# An antibody Fv against ARHGEF33, variant by variant

The antibody covered a largely helical surface of human Rho guanine nucleotide exchange factor 33 (ARHGEF33), where hydrophobic patches lay among basic side chains, bordered by a polar loop.

Target sequence: KRQTVALELLESERKYVINISLILKIKATFQGSDGKRNSKERSLFPGSLRYLVQQHLDLLHALQERVLKWPRQGVLGDLFLKLTNDENNFLDYYVAYLRDLPECISLVHVVVLKEGDEEIKSDIYTLFFHIVQRIPEYLIHLQNVLKFTEQEHPDYYLLLVCVQRLRVFISHYTLL

Starting Fv: VH: QVQLVESGGGVVQPGRSLRLSCTASGFTFSYYSMHWVRQAPAKGLEWVADISYDGRSKYYADSVKGRFTFSRDNSQDTLYLQLNSLRPEDTAVYYCARDSSSETGDDAFDIWGQGTMVTVSS VL: AIRMTQSPSSFSASTGDRVTITCRASQDIDNYVAWYQQKSGKAPKFLIYAASTLQSGVPSRFSGSGSGTDFTLTINSLQSEDFATYYCQQYYSYPYTFGQGTRVEIT

Here is the predicted structure of the unmutated complex.
């Protein structure tokens, strides 16, 4: 049953990455110097966005390699330990994303309202929020994997550490 | 293997319409945004249009905006480009191309079809 | 729209030569640049994204560099299969645009 919940995590990550790659395309509609209403000096999008997208892509590729060739004692905890360790800065960039987001939402609201494009505004907010929710979603996924992980399994203590790190992170940086 | 195949090109008079198709195979089509890029005879490449993986977002070059309509059918792994009010300057080979962003985070075109020729002349 | 200006428009070279093609953007586009190779009668082939990242399967003799407005594609030991037209492309903002191309010919 571990393989089933591992596949669910992989599929969730794939859908997530596909969705957030759209935000970079939307960003490209606002970049450029030849538009009179383009925001040249202000950032409509969090500065850490491109870095976070790349980190999520790296995780997706690692999950694909691990889960699609699932060995008899498949391990996931090492991937998330690598992602969340202090040297990687992933969670620090996530904090920066969360801190930038209110101003970015405010600026997007003003810019998009002037253009009268309500559909793109809703899509931007949905994508911004999806990124906010991804860390809590990882916690839920890893808790599900741990639920079907025997204490003697090589992944058991790796997952415990990952779950604890994510819970601490979430407790310090307010859930939305 | 991974393949994109365009069809629907032809010779038409100015002001007429054509519908181009692009059929994908060898990859999960619904994971990828897709593009049309055209190349006039003995000329360079010109980006024409972009459609998101789910078909909800569409972007067009100014030269075709209002005349061309991009759509996709994910159940048939097929793209469509409706070319209306064709002009002689629309004469080109039309390529469909796969966006690499869901693999790389960068909007480069990693897979291309062989192209279909559209000629607009009287 | 962001203009991408390639130079030279064409040149002749011999097998083994080091070839450099430049691409200049009309504004700062960070590293949002891709490079493509196109042989006569064929669709373009993807080489490089993010100005300098080689696509899987592309020979290591190809390299890209640059950031901001000036970008370079280098072929470090031209092979017979490298005679083609090369295009840079920006994906910093819509509409995405290509350079006009650089044709590399055999002497």
């Amino acid at each position: 049953k571990r393989q089933t919940v591992a596949l669910e995590l992989l599929e969730s990550e794939r859908k997530y990455v596909i969705n957030i790659s759209l935000i970079l395309k939307i960003k490209a509609t606002f970049q450029g110097s030849d538009g009179k209403r383009n925001s040249k000096e202000r950032s409509l999008f969090p500065g850490s966005l491109r870095y976070l997208v790349q980190q999520h892509l790296d995780l997706l590729h690692a999950l694909q390699e691990r889960v699609l060739k699932w060995p008899r004692q498949g391990v996931l905890g090492d991937l998330f330990l690598k992602l969340t360790n202090d040297e990687n800065n992933f969670l620090d960039y996530y904090v920066a994303y969360l801190r930038d987001l209110p101003e970015c939402i405010s600026l997007v609201h003003v810019v998009v309202l002037k253009e009268g494009d309500e559909e793109i505004k809703s899509d931007i907010y949905t994508l911004f929020f999806h990124i906010v929710q991804r860390i809590p979603e990882y916690l839920i996924h890893l808790q599900n994997v741990l639920k079907f992980t025997e204490q003697e399994h090589p992944d058991y203590y790796l997952l415990l550490v990952c779950v604890q790190r994510l819970r601490v992170f979430i407790s310090h940086y307010t859930l939305l | 293997q991974v393949q994109l195949v365009e069809s629907g090109g032809g010779v038409v008079q100015p002001g007429r319409s054509l519908r181009l198709s692009c059929t994908a195979s060898g990859f999960t089509f619904s994971y990828y945004s897709m593009h049309w890029v055209r190349q006039a005879p003995a000329k360079g490449l010109e980006w024409v249009a972009d459609i998101s993986y789910d078909g909800r977002s569409k972007y067009y070059a100014d030269s075709v905006k209002g005349r061309f309509t991009f759509s996709r059918d994910n159940s048939q792994d097929t793209l469509y480009l409706q070319l209306n009010s064709l002009r002689p300057e629309d004469t080109a080979v039309y390529y469909c191309a796969r966006d690499s962003s869901s693999e790389t985070g960068d909007d480069a075109f990693d897979i291309w079809g062989q192209g279909t020729m559209v000629t607009v002349s009287s | 729209a962001i203009r991408m200006t390639q130079s030279p428009s064409s040149f002749s070279a011999s097998t083994g030569d080091r070839v450099t093609i430049t691409c200049r953007a009309s504004q700062d586009i960070d590293n949002y640049v891709a490079w493509y190779q196109q042989k006569s009668g064929k669709a373009p082939k993807f080489l490089i994204y993010a100005a300098s990242t080689l696509q899987s399967g592309v020979p290591s003799r190809f390299s890209g560099s640059g950031s901001g407005t000036d970008f370079t594609l280098t072929i470090n030991s031209l092979q017979s299969e490298d005679f083609a037209t090369y295009y840079c492309q920006q994906y910093y903002s819509y509409p995405y645009t290509f350079g006009q191309g650089t044709r590399v010919e055999i002497t």

All structures and outcomes were computed, not measured, with each effect judged by comparing predicted interfaces. Numbering is sequential along each chain. Antibody residues are marked VH or VL; unmarked residues are the target's. The baseline is the best design so far.

## 1. VH 53 and 99, VL 32

Glutamine in place of VH Tyr53, tryptophan in place of VH Asp99 and glutamate in place of VL Tyr32 were predicted to weaken binding severely. VH Tyr53 had covered Ile18, Asn19 and Leu22, VH Asp99 had paired with Lys25, and VL Tyr32 had rested against Arg50. Losing aromatic packing and charge pairing probably hurt, but the variant could not be placed reliably.

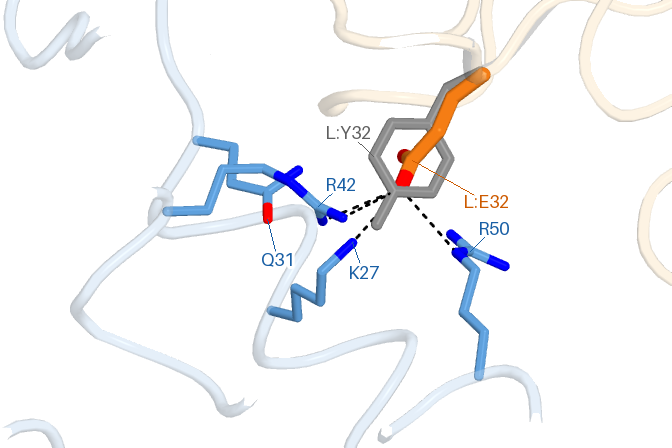
Glutamate (orange) in place of VL Tyr32 (gray), with target Lys27, Gln31, Arg42 and Arg50 (blue) and the old binder overlaid on the new pose. Dashes in these pictures mark polar contacts in a single prediction; the text follows the consensus of the predictions, so the two can differ.

## 2. VH 102

Tyrosine in place of VH Ser102 was predicted to strengthen binding and entered the baseline. In CDR-H3, the serine had only grazed the helices. Tyrosine packed against Ile18 and Leu60 and hydrogen-bonded to Arg14 and Gln64, while its backbone took over a bond to His61 from VH Glu103. A ring with a polar tip apparently suited this hydrophobic patch with polar edges.

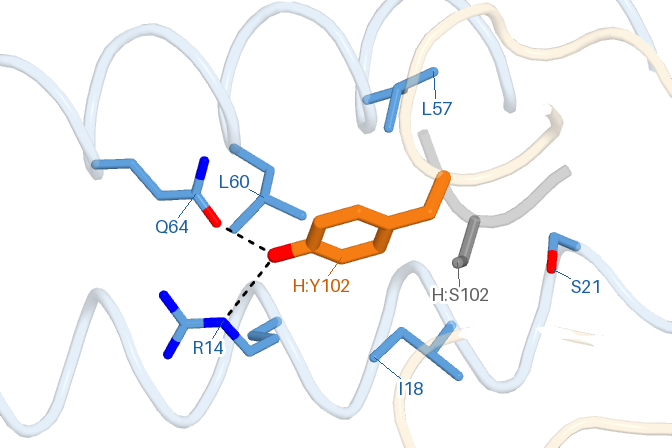
Tyrosine in place of VH Ser102, with target Arg14, Ile18, Leu60 and Gln64.

## 3. VH 50 and 59, VL 27 and 32

With alanine in place of VH Asp50, leucine in place of both VH Tyr59 and VL Gln27, and aspartate in place of VL Tyr32, the variant came out far behind in the prediction. The original side chains had supplied a salt bridge to Lys25 and packing against Thr29, Gly32 and Arg50. No dependable pose emerged to show which loss mattered.

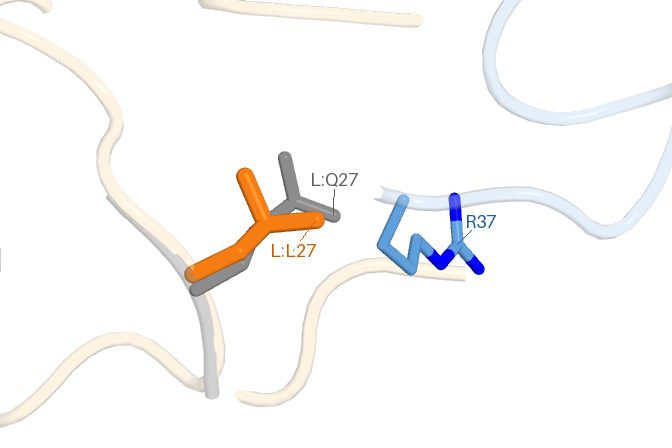
Leucine in place of VL Gln27, with target Arg37 and the old binder overlaid on the new pose.

## 4. VH 31, VL 92 and 94

Glutamine in place of VH Tyr31, methionine in place of VL Tyr92 and tryptophan in place of VL Tyr94 were predicted to impair binding greatly. VH Tyr31 had engaged Arg14 and Ile18, while the CDR-L3 tyrosines had lain along Lys25, Ala28, Thr29 and Gln31. Their particular shapes may have mattered, although the new pose was too uncertain to tell.

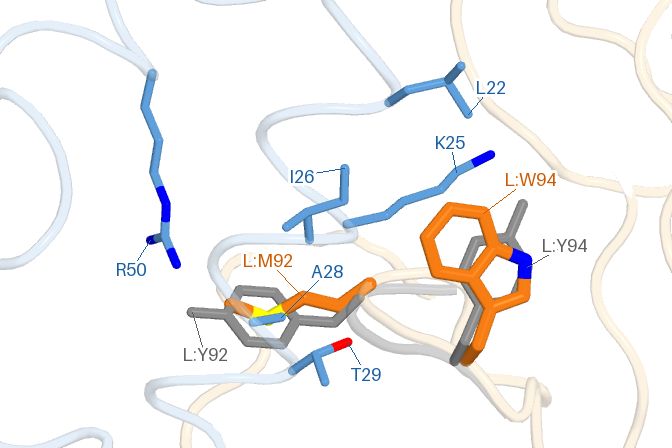
Tryptophan and methionine in place of VL Tyr94 and VL Tyr92, with target Lys25, Ala28 and Thr29 and the old binder overlaid on the new pose.

## 5. VH 33, 57 and 101, VL 93

Tryptophan in place of VH Ser33, tyrosine in place of VH Ser57, phenylalanine in place of VH Ser101 and aspartate in place of VL Ser93 were predicted to boost binding slightly, and all were carried forward.

The VH serines had made little or no contact. Now VH Trp33 lay against Leu22 and Lys25 and hydrogen-bonded to Ser21, VH Tyr57 met Leu22 and Ile26 and bonded to Asp123, and VH Phe101 covered Val17, Ser21 and Val53. VL Asp93 lacked serine's hydrogen bond to the Gln31 backbone. Burying more hydrophobic surface plausibly outweighed that loss, though no mutation could be credited alone.

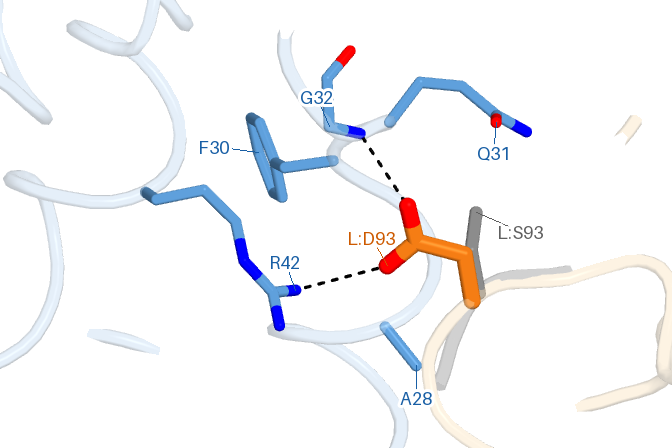
Aspartate in place of VL Ser93, with target Phe30, Gln31 and Gly32.

## 6. VL 27, 28 and 30

Glutamate in place of VL Gln27, glycine in place of VL Asp28 and serine in place of VL Asp30 left predicted binding about the same, so the baseline stood. Before and after, these CDR-L1 positions at most brushed Gly32 or Arg50, which probably explained the indifference.

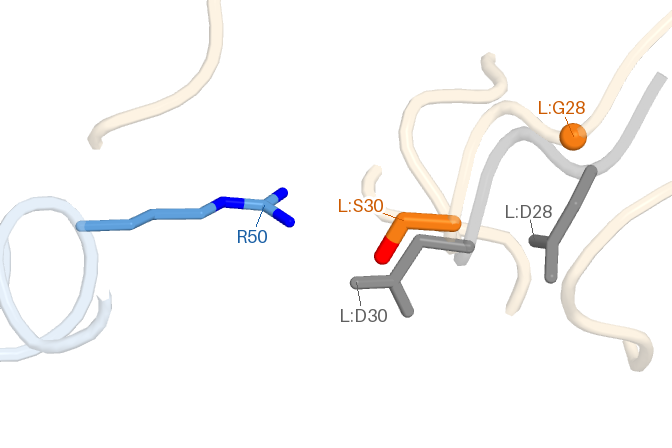
Serine and glycine in place of VL Asp30 and VL Asp28, with target Arg50.

## 7. VL 94

With glutamate in place of VL Tyr94, the variant was expected to be a weaker binder. The tyrosine had packed against Lys25, Ala28 and Thr29, its backbone bonding to Ala28 and Gln31. Glutamate instead formed a salt bridge with Lys114, while VH Asp50 lost Lys25 and VH Tyr59 lost Thr29. The new charge pair apparently could not replace a well-seated ring.

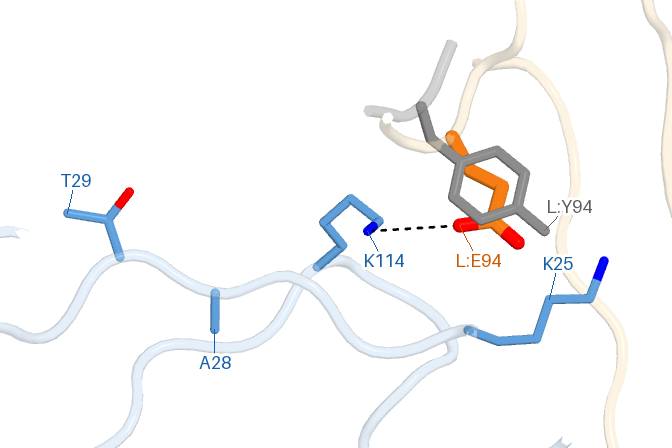
Glutamate in place of VL Tyr94, with target Lys25, Ala28, Thr29 and Lys114.

## 8. VL 32, 93 and 96

Tryptophan in place of both VL Tyr32 and VL Tyr96, with serine in place of VL Asp93, came out level in the prediction and was not kept. VL Trp32 still leaned on Arg50 but lost a hydrogen bond, and VL Trp96 traded a bond to Lys25 for packing. VL Ser93 regained the Gln31 backbone, while VH Asp50 lost its salt bridge. Gains and losses may have cancelled.

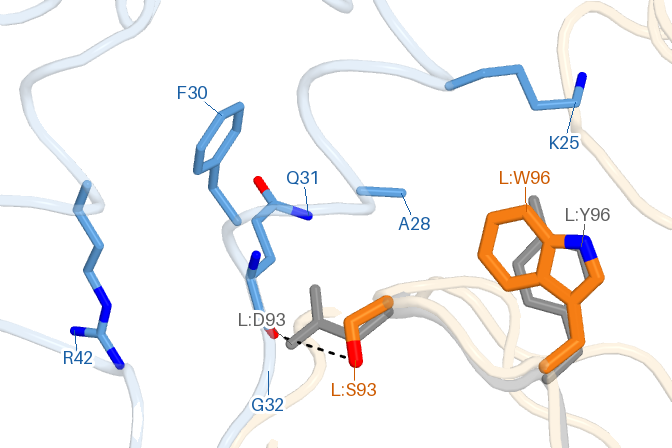
Serine and tryptophan in place of VL Asp93 and VL Tyr96, with target Lys25, Ala28 and Gln31.

## 9. VL 27, 28 and 93

Glutamate in place of VL Gln27, glycine in place of VL Asp28 and serine in place of VL Asp93 were predicted to improve binding slightly, giving a new baseline. VL Glu27 settled against Gly32 and bonded to the Ser33 backbone, while VL Gly28 made no lasting contact. VL Ser93, whose hydroxyl can donate a hydrogen bond, again engaged the Gln31 backbone. Each mutation had appeared in a neutral variant, so the benefit may have depended on the combination.

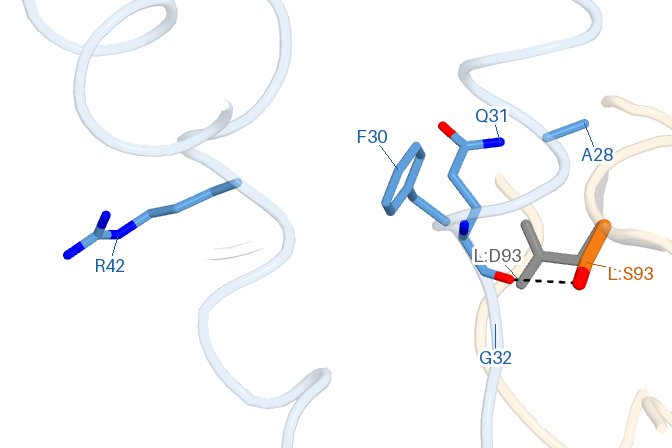
Serine in place of VL Asp93, with target Phe30, Gln31 and Gly32.

## 10. VH 99, VL 27 and 28

Glutamate in place of VH Asp99, glutamine in place of VL Glu27 and aspartate in place of VL Gly28 were predicted to diminish binding slightly. The longer VH acid still paired with Lys25, but VL Gln27 only skimmed Gly32 and Ser33. Either the extra length or the looser loop contact could have been responsible.

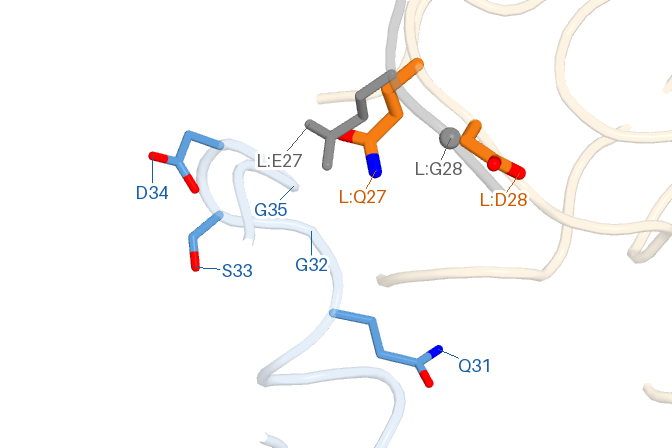
Glutamine and aspartate in place of VL Glu27 and VL Gly28, with target Gln31 through Gly35.

## 11. VH 31, VL 27

Tryptophan in place of VH Tyr31 and asparagine in place of VL Glu27 made little difference to predicted binding, and neither was retained. VH Trp31 preserved the packing against Arg14 and Ile18 without the hydrogen bond. VL Asn27 fell away from the target loop, and VH Asp107 lost its salt bridge to Lys25. The contacts did not explain why these losses cost so little.

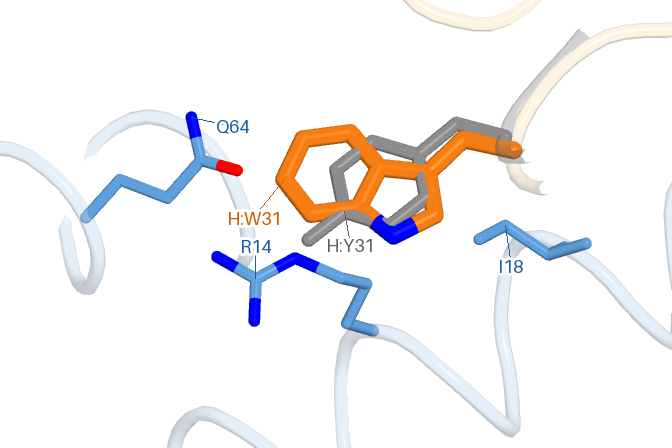
Tryptophan in place of VH Tyr31, with target Arg14, Ile18 and Gln64.

## 12. VL 30

Serine in place of VL Asp30 was predicted to leave binding essentially unchanged, and the baseline held. Both side chains merely grazed Arg50, suggesting that an acid near a basic residue need not contribute much.

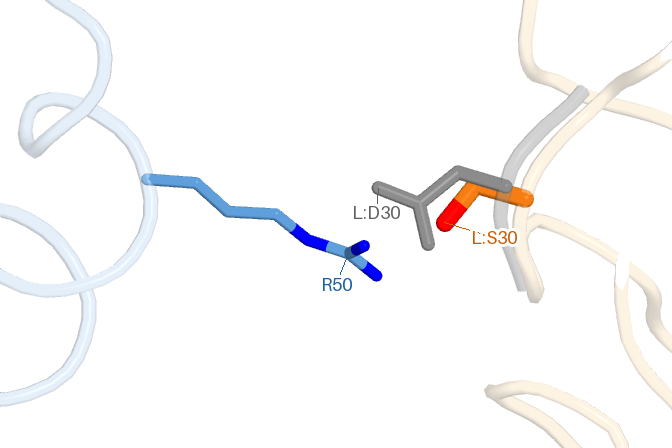
Serine in place of VL Asp30, with target Arg50.

## 13. VH 104, VL 27 and 28

With glutamine in place of both VH Thr104 and VL Glu27, and aspartate in place of VL Gly28, the variant roughly tied in the prediction and was set aside. VH Gln104 stayed at the fringe of Gln54 and Leu57, and VL Gln27 lost the Ser33 bond. The same VL mutations had appeared in variant 10, hinting that VH Glu99 contributed to that small setback.

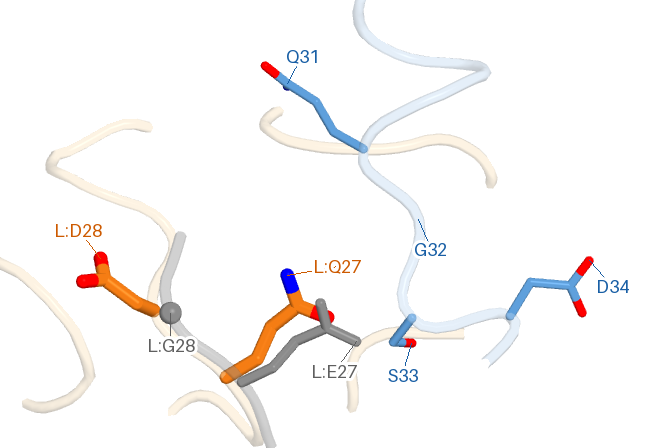
Glutamine and aspartate in place of VL Glu27 and VL Gly28, with target Gln31 through Asp34.

## 14. VL 27, 30 and 32

Glutamine in place of VL Glu27, arginine in place of VL Asp30 and tryptophan in place of VL Tyr32 gave about the same expected binding and were not adopted. VL Gln27 shifted to Asp34, VL Arg30 found no steady partner, and VL Trp32 stayed against Arg50. That arginine exchanged a hydrogen bond with VL Asn31 for one with the VH Gly105 backbone, perhaps an even trade.

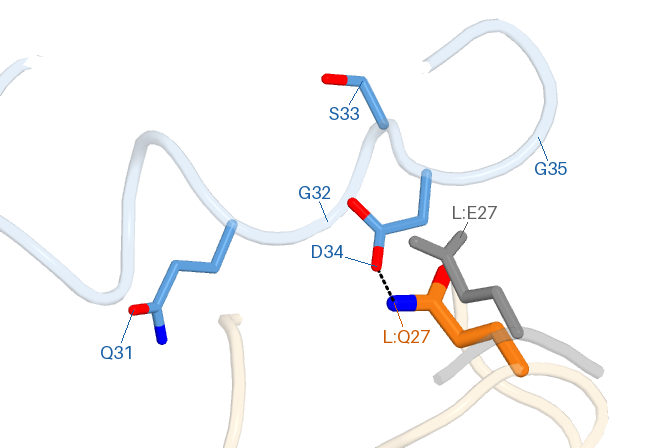
Glutamine in place of VL Glu27, with target Gln31 through Gly35.

## The final design and what the target wants

Variant 9 was the best overall, far ahead of the start in the prediction. It differed by VH Trp33, VH Tyr57, VH Phe101, VH Tyr102, VL Glu27 and VL Gly28.

Final Fv: VH: QVQLVESGGGVVQPGRSLRLSCTASGFTFSYYWMHWVRQAPAKGLEWVADISYDGRYKYYADSVKGRFTFSRDNSQDTLYLQLNSLRPEDTAVYYCARDSFYETGDDAFDIWGQGTMVTVSS VL: AIRMTQSPSSFSASTGDRVTITCRASEGIDNYVAWYQQKSGKAPKFLIYAASTLQSGVPSRFSGSGSGTDFTLTINSLQSEDFATYYCQQYYSYPYTFGQGTRVEIT

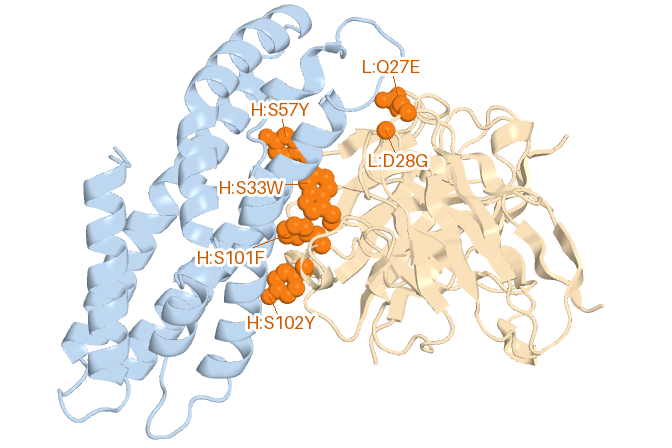
The final complex, with the target pale blue, the binder pale orange and side chains that differ from the start as orange spheres.

The predictions favored aromatic side chains over the helices. The clearest cases were VH Tyr102, against Ile18 and Leu60, and VL Tyr94, against Lys25, Ala28 and Thr29. VH Trp33, VH Tyr57 and VH Phe101 were supported only as part of a group.

The favored design also surrounded Lys25 with aspartates at VH 50, 99 and 107, and met Arg50 with VH Asp106 and a ring at VL 32. VL Tyr92, VL Ser93 and, less critically, VL Glu27 held the target loop.

The predictions argued against glutamate at VL 94 and, less specifically, against combinations that swapped contacting tyrosines for nonaromatic residues or removed acids facing Lys25. Tryptophan appeared tolerable at VH 31 and VL 32, while fringe positions such as VL 30 offered little gain.